# Fitting a minibinder to a Treponema SocA domain

The target is a *Treponema* protein containing a SocA domain, of the kind found in antitoxins of type II toxin-antitoxin systems.

Target sequence: MLQYLLWENKKMTYSALDIAKYVINHEHLQDREISNLRLQKLLYFIQAKVLIKTGNPCFDDEMQAWEFGPVVPVVYHEYKIFGGMDITDEFLIPHITREISSCIIEMLDDCANYPTFQLVNITHAQSPWKNARAKGDKSIITIESIKDYFKKKPA

The starting binder has 69 residues: MEESLEEEIRRLLRELMASGGSPSSYRLIDSYMGLMFLMAGGAPVLAYAMTEEEREVYRRVREAAAREQ

Modelled complex:
């Protein structure tokens, strides 16, 4: 029992697609629009907050340095059908622990007053994107680079 | 030399951001940047595949730029 609980806690990461569904649903409940581009910025900031608060990533899915900031490509391709418009899909909400969901909600509330282009500008000024971008378009942004930046200068 | 549609869209976005960083223009900037983001993701050049909503965003940016001249 205890070893199983410890084992399960060590392995508890989510898919970025499940986190995206949670985020889209929460923004809709708050009457906030969310485009694919905005979703990508929010996923980056959520990953950073979870890394700092818990020491572990929220999701292991690859993140890349695209022209308009960090992107999780598996999530981009899921929602690209909406183009630049609000994502109007409805979901059954994935189960997310209270610890992780509180991080997500805090980050979403912190970002709510920023238009999407300002979130993009913020990511352009941070080393995880800048250092990956210097290696080429769509170069990988590592979990370690995110952790290193935000431990020194929290968002 | 003729500017491609993608190049024109990028130029208009830069001009809009440079001239209009007011709250009233934020939604238009976000919508237009969202269109450019789709193109950056490897979507084909969208002159031939843009949705009606995307064409409307482009139309409105061109109209706004024309009024400032």

The site combines nonpolar target residues, including L37, W66, F68, Y76, F117 and V120, with loops around E67, G84 and P115. The binder meets it mainly with helix 2, while R10 on binder helix 1 forms a salt bridge with target E67. All structures and binding outcomes here are computed, and none has been measured. Each round changes the best design so far, called the baseline.

## Helix 2 and the target's aromatic surface

Round 1 makes G34N, G41A and M50Q, and predicted binding rises above that of the starting design. The binder's two helix 2 glycines only graze the target. N34 now hydrogen bonds to target S35 and rests against L37 and G84, while A41 sets its methyl against target W66 and Y76. Binder loop position 50 has no steady contact either way. Filling the space beside the glycines probably helps, though no single change can take the credit. All three enter the baseline.

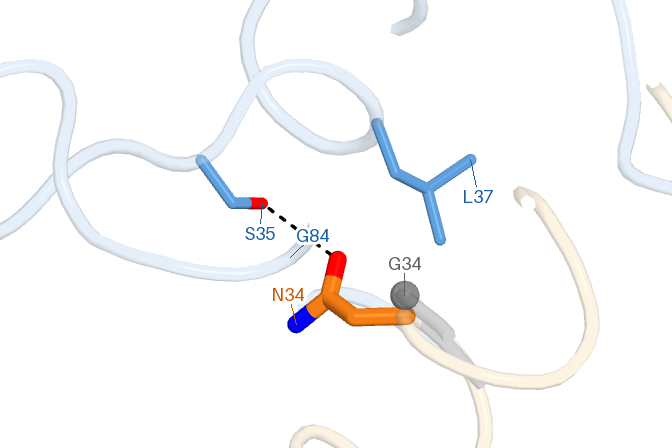
G34N beside target S35, L37 and G84, with the old side chain gray, the new one orange and target residues blue. In every panel, a dashed line is a polar contact in that particular model; the discussion ignores those that don't recur across predictions.

Round 2 brings Y26R, D30N and N34G, and predicted binding is greatly diminished. The variant cannot be placed reliably on the target. In the baseline, binder Y26 lies against target P115 and F117, and D30 hydrogen bonds to the backbone of target T116 and F117. The changes remove that ring, that negative charge and the side chain at 34 together, so the cause stays open.

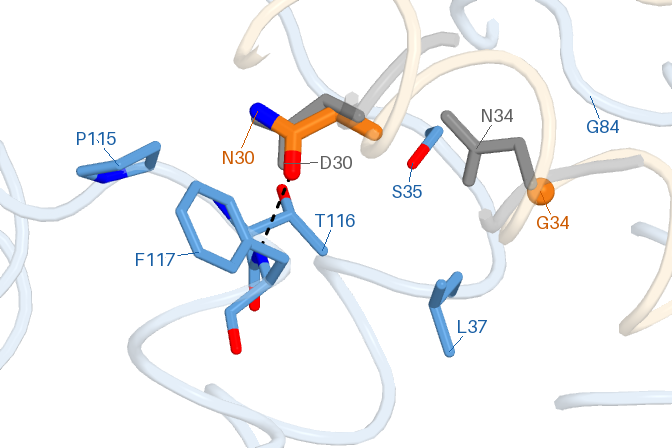
D30N and N34G with target S35, L37, G84, P115, T116 and F117.

Once A41G and L46F are introduced in round 3, the modelled interaction weakens. Without its methyl, binder position 41 only brushes target W66 and Y76, while loop position 46 makes no steady contact as either residue. Lost packing and glycine's poor helix propensity are plausible causes, although L46F may contribute. The baseline keeps A41 and L46.

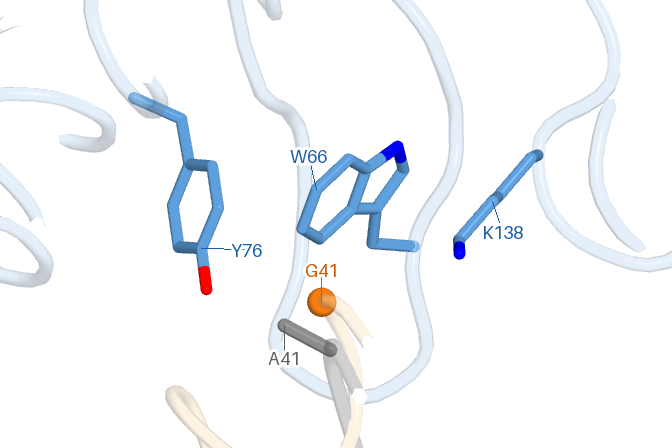
A41G near target W66, Y76 and K138.

Round 4 combines I29L, M33F and E52P, and the prediction falls far below the baseline. No trustworthy bound arrangement emerges. Binder I29 normally touches target F117, and M33 sits among target L37, F68, F117 and V120. Binder E52 has no steady target contact, but a proline there could disturb helix 3.

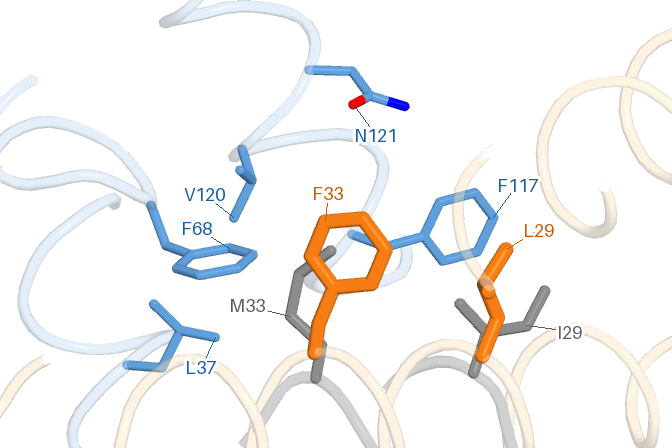
M33F and I29L with target L37, F68, F117, V120 and N121.

Round 5 tries M33F alone, and predicted binding is essentially preserved. The ring keeps methionine's contacts with target F68, F117 and V120, though it loses L37. This greasy patch appears to accept an aromatic, so round 4's drop points to I29L, E52P or the combination of changes. With no gain, M33 stays.

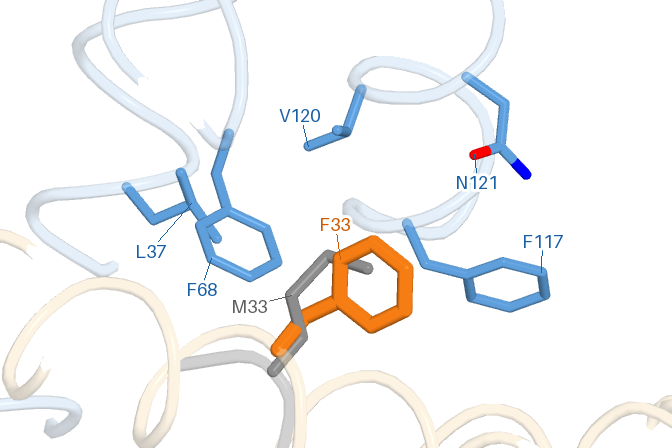
M33F among target L37, F68, F117, V120 and N121.

## The polar positions of helix 2

With N34D in round 6, the computed interaction weakens. Aspartate keeps the hydrogen bond to target S35 and the contact with G84, but leaves L37. Binder A40 and A41 also lose touch with target F68 and W66, respectively. A charge may be harder than a neutral amide to accommodate beside a leucine.

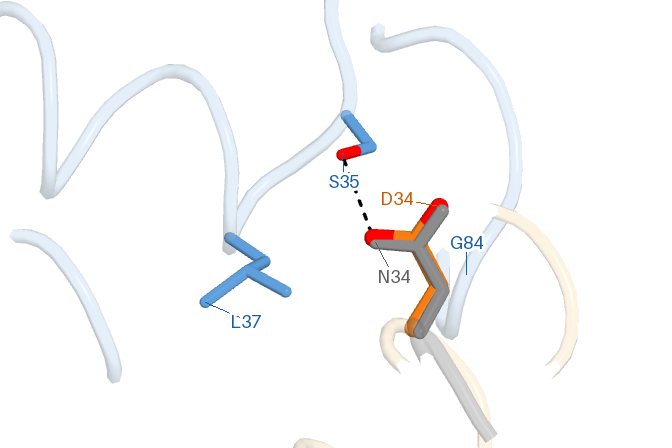
N34D beside target S35, L37 and G84.

Round 7 makes N34Q, which is predicted to bind less well than the baseline. Glutamine touches target S35, L37 and G84, but its longer side chain makes no hydrogen bond to S35. Together with round 6, this suggests that the spot suits an amide that is both neutral and short. N34 stays.

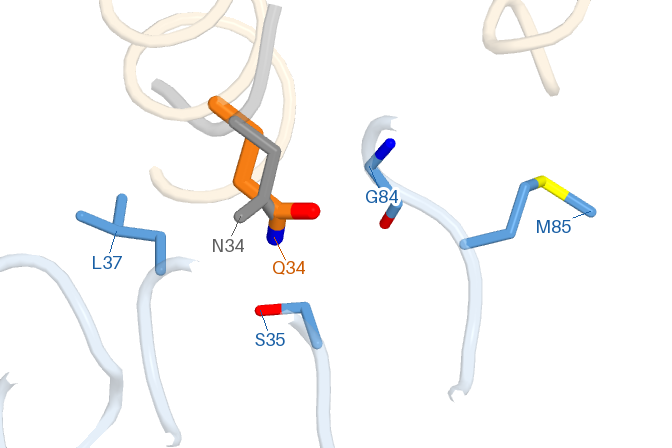
N34Q with target S35, L37, G84 and M85.

Round 8 tests D30Y, and expected binding drops steeply. The model finds no dependable placement. Binder D30 nestles against target P115 and T116 and hydrogen bonds to the backbone of T116 and F117. A small carboxylate is well suited to accepting bonds from backbone NH groups, an arrangement that bulky tyrosine probably cannot reproduce.

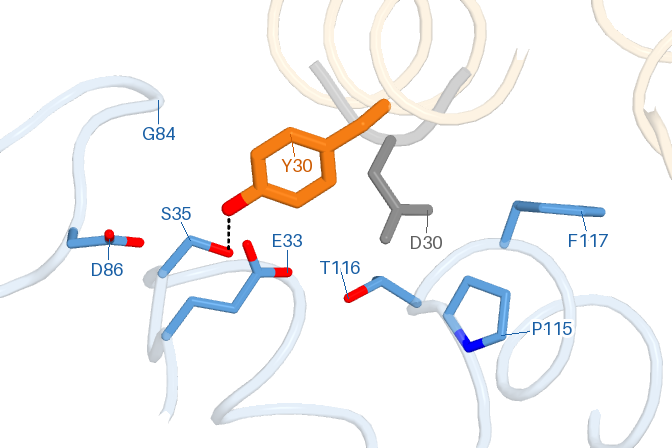
D30Y with nearby target residues, including E33, P115, T116 and F117.

When D30E goes in for round 9, the predicted interaction weakens sharply. The binder's position again becomes uncertain. Glutamate keeps the charge and adds just one methylene, so charge alone is not enough. The likely requirement is a carboxylate at exactly the right distance from the target backbone, and D30 remains.

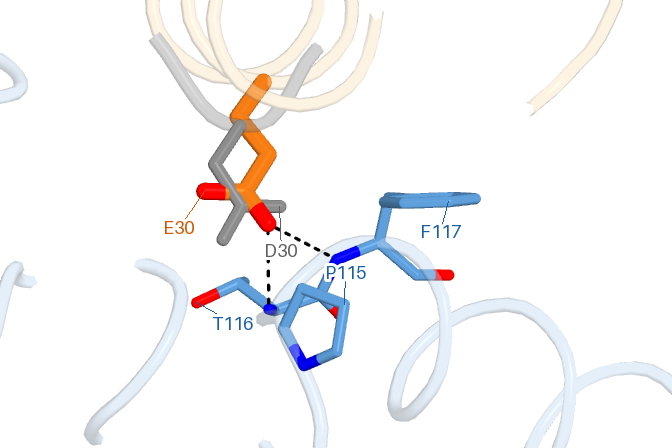
D30E beside target P115, T116 and F117.

## The nonpolar positions of helix 2

Round 10 makes L38R, and the prediction is about level with the baseline. Arginine lies against target G83 just as leucine does. Elsewhere, binder N34 loses its bond to target S35 and binder A40 its contact with target F68, at no evident net cost. Position 38 seems open enough to hold a charge, but L38 is kept.

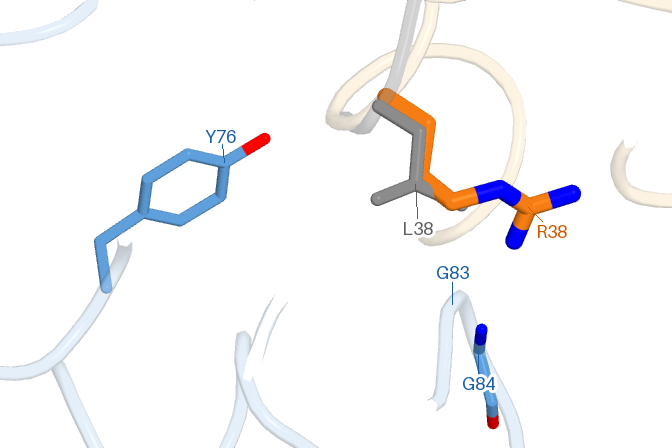
L38R near target Y76, G83 and G84.

Round 11 introduces F37P, and modelled binding is severely reduced. No reliable complex is predicted. Binder F37 reaches into a pocket lined by target L37, W66, F68, V71 and Y76, a natural home for an aromatic ring. Proline would leave much of it empty and could also kink helix 2.

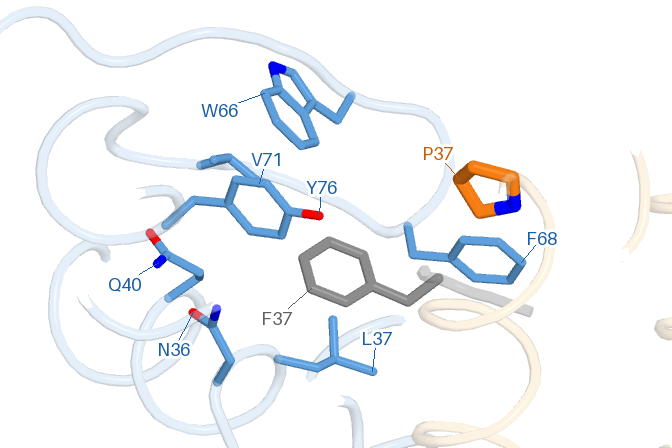
F37P laid onto the earlier design's pose, with target residues including L37, W66, F68, V71 and Y76.

After I29K in round 12, the expected interaction becomes far weaker. The model cannot settle on how the binder sits. Binder I29 gives target F117 a branched, nonpolar surface to lean on, and lysine would put a flexible, charged chain there. Round 4 also changed this residue, so its shape may matter too, though I29L is untested alone.

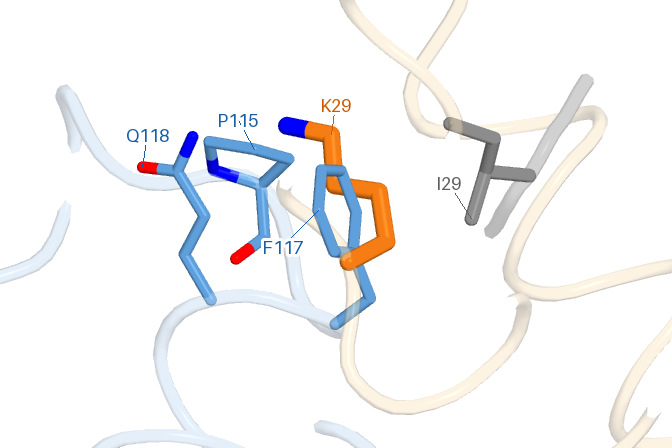
I29K laid onto the earlier design's pose, beside target P115, F117 and Q118.

## Around F68, F117 and the G84 loop

Round 13 pairs G21P with A40T, and predicted binding moves above the baseline. P21, in a binder loop, gains a contact with target F117 that glycine lacks. T40 only skims target E67 and F68, which alanine touches more fully.

Other contacts shift too. Binder L38 reaches target G84, and the backbones of binder A41 and L46 hydrogen bond to target Y76 and G84, respectively. Binder M33 and N34 leave target L37, and N34 loses its bond to S35. A stiffer loop or a slightly reseated helix could explain the gain, but neither change is isolated. Both join the baseline.

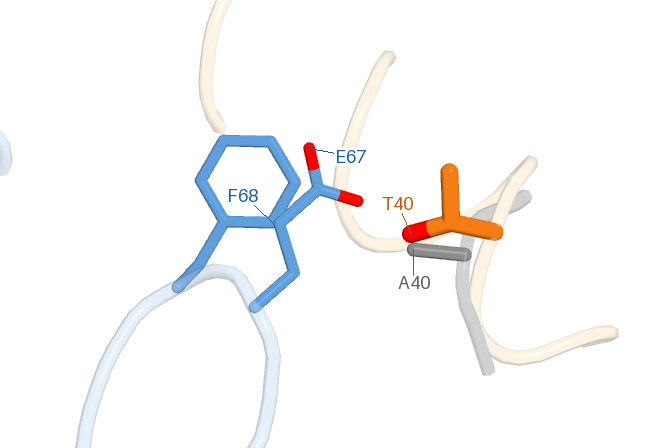
A40T beside target E67 and F68.

Round 14 applies R10K, D30M and Y48L, and computed binding is much diminished. The variant has no convincing position on the target. The changes affect binder R10's salt bridge with target E67, D30's bonds to the target backbone, and Y48's contact with target M85 and D86. Methionine cannot replace a carboxylate's hydrogen bonds, which makes D30M a natural suspect after rounds 8 and 9, though the others may contribute.

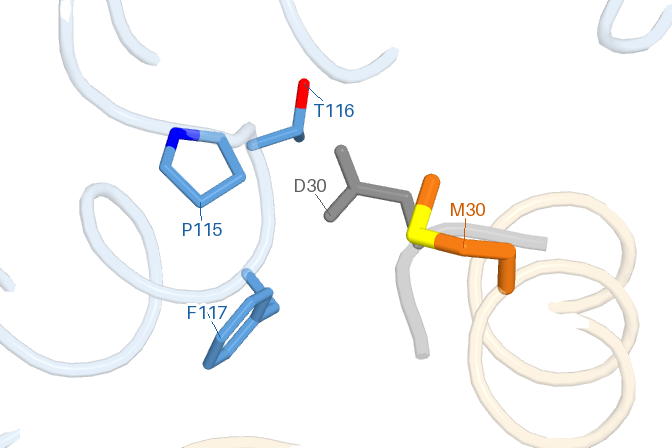
D30M laid onto the earlier design's pose, with target P115, T116 and F117.

With F37M and T40A in round 15, the modelled interaction weakens greatly. The bound arrangement is again unresolved. T40A restores an alanine that earlier baselines carried, so suspicion falls mainly on F37M. Methionine is nonpolar, but probably lacks the broad, rigid face that binder F37 offers target W66, F68 and Y76.

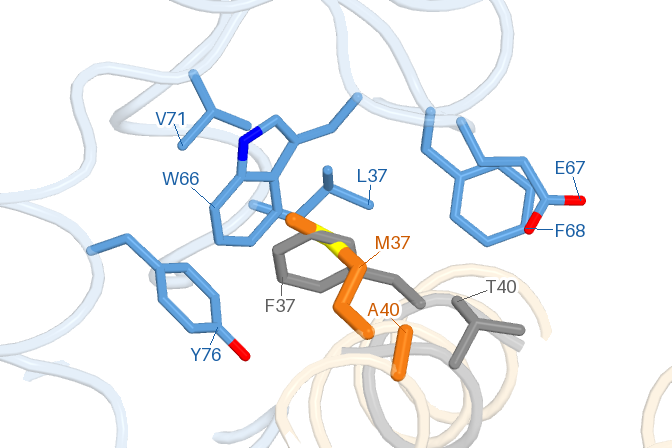
F37M and T40A with target L37, W66, E67, F68, V71 and Y76.

Round 16 makes M33L, and the prediction lands far below the baseline. Leucine keeps target F68, F117 and V120 and adds L37 and T116, while the backbone bonds from binder A41 and L46 disappear. These contacts do not readily explain so large a drop. Size alone is unlikely, since phenylalanine was tolerated on an earlier baseline. Leucine's forked shape may seat the helix differently.

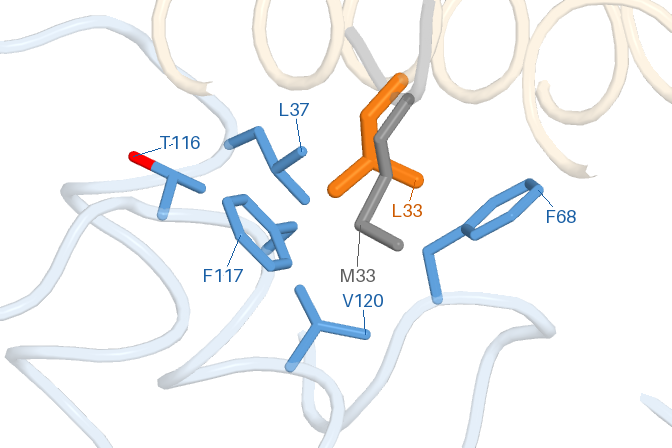
M33L among target L37, F68, T116, F117 and V120.

Round 17 tries L38N, and predicted binding holds roughly steady. Asparagine stays against target G83 and hydrogen bonds to its backbone, but gives up G84. Binder N34 regains its bond to target S35, while binder A41 loses its bond to target Y76. As in round 10, position 38 looks permissive, and L38 is retained.

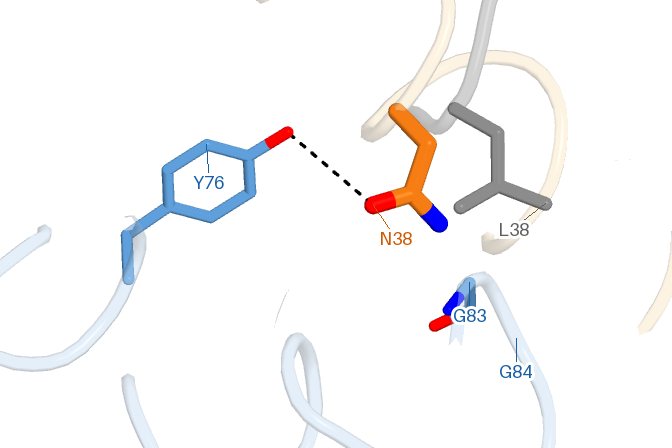
L38N near target Y76, G83 and G84.

## Helix 1 and target N121

Once M17R is introduced in round 18, the predicted interaction strengthens. Binder M17 in helix 1 only grazes target F117 and N121, whereas arginine hydrogen bonds to N121. Its long reach and polar tip seem better suited to this edge of the site. Binder P21 loses its contact with target F117, and binder A47 with target G84, yet the balance is favorable and R17 is kept.

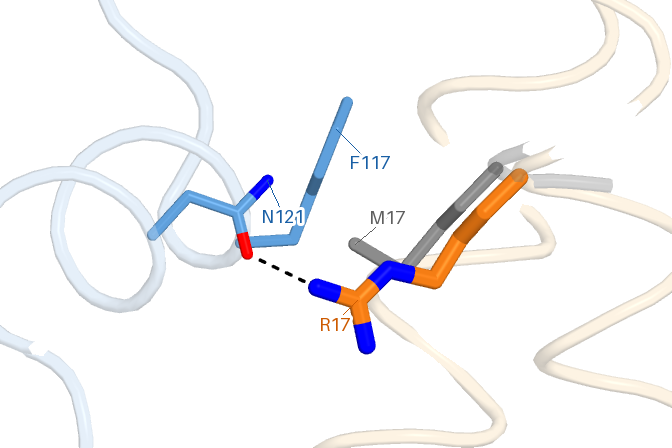
M17R beside target F117 and N121.

## What this target wants

The best design overall is round 18's, carrying M17R, G21P, G34N, A40T, G41A and M50Q. It is predicted to bind far better than the start, with a confidently modelled interface.

Final sequence: MEESLEEEIRRLLRELRASGPSPSSYRLIDSYMNLMFLMTAGAPVLAYAQTEEEREVYRRVREAAAREQ

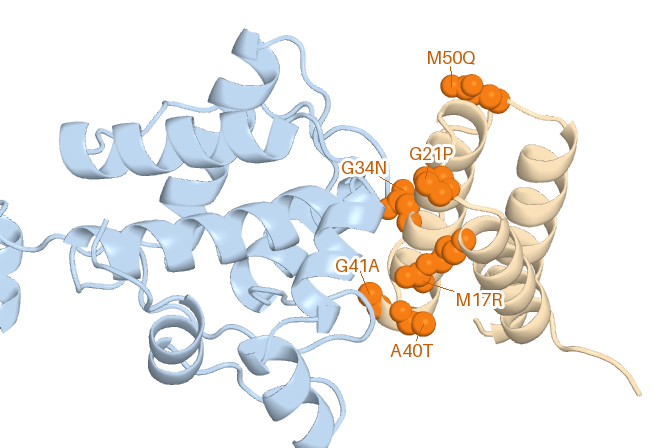
The whole final complex, with the target pale blue, the binder pale orange and side chains that differ from the start as orange spheres.

The predictions favor a helix with a nonpolar face and a precisely placed polar anchor. Binder position 37 does best with phenylalanine against target L37, W66, F68 and Y76. Position 33 takes methionine or phenylalanine against target F68, F117 and V120, and isoleucine at 29 covers F117. The anchor is binder D30, bonded to the backbone of target T116 and F117. Every variant replacing it is predicted to bind far worse.

Around that core, the predictions favor a short, neutral asparagine at binder position 34, by target G84, and arginine at 17, reaching target N121. A41, P21 and T40 appear in improved designs, though always alongside other changes. Binder Y26 against target P115 and F117, and R10 paired with target E67, are sensible to keep but untested alone. Position 38 accepts nonpolar, polar or positively charged side chains.

The predictions argue against lysine at binder position 29, even a longer acid at 30, leucine at 33, aspartate or glutamine at 34, and proline or probably methionine at 37.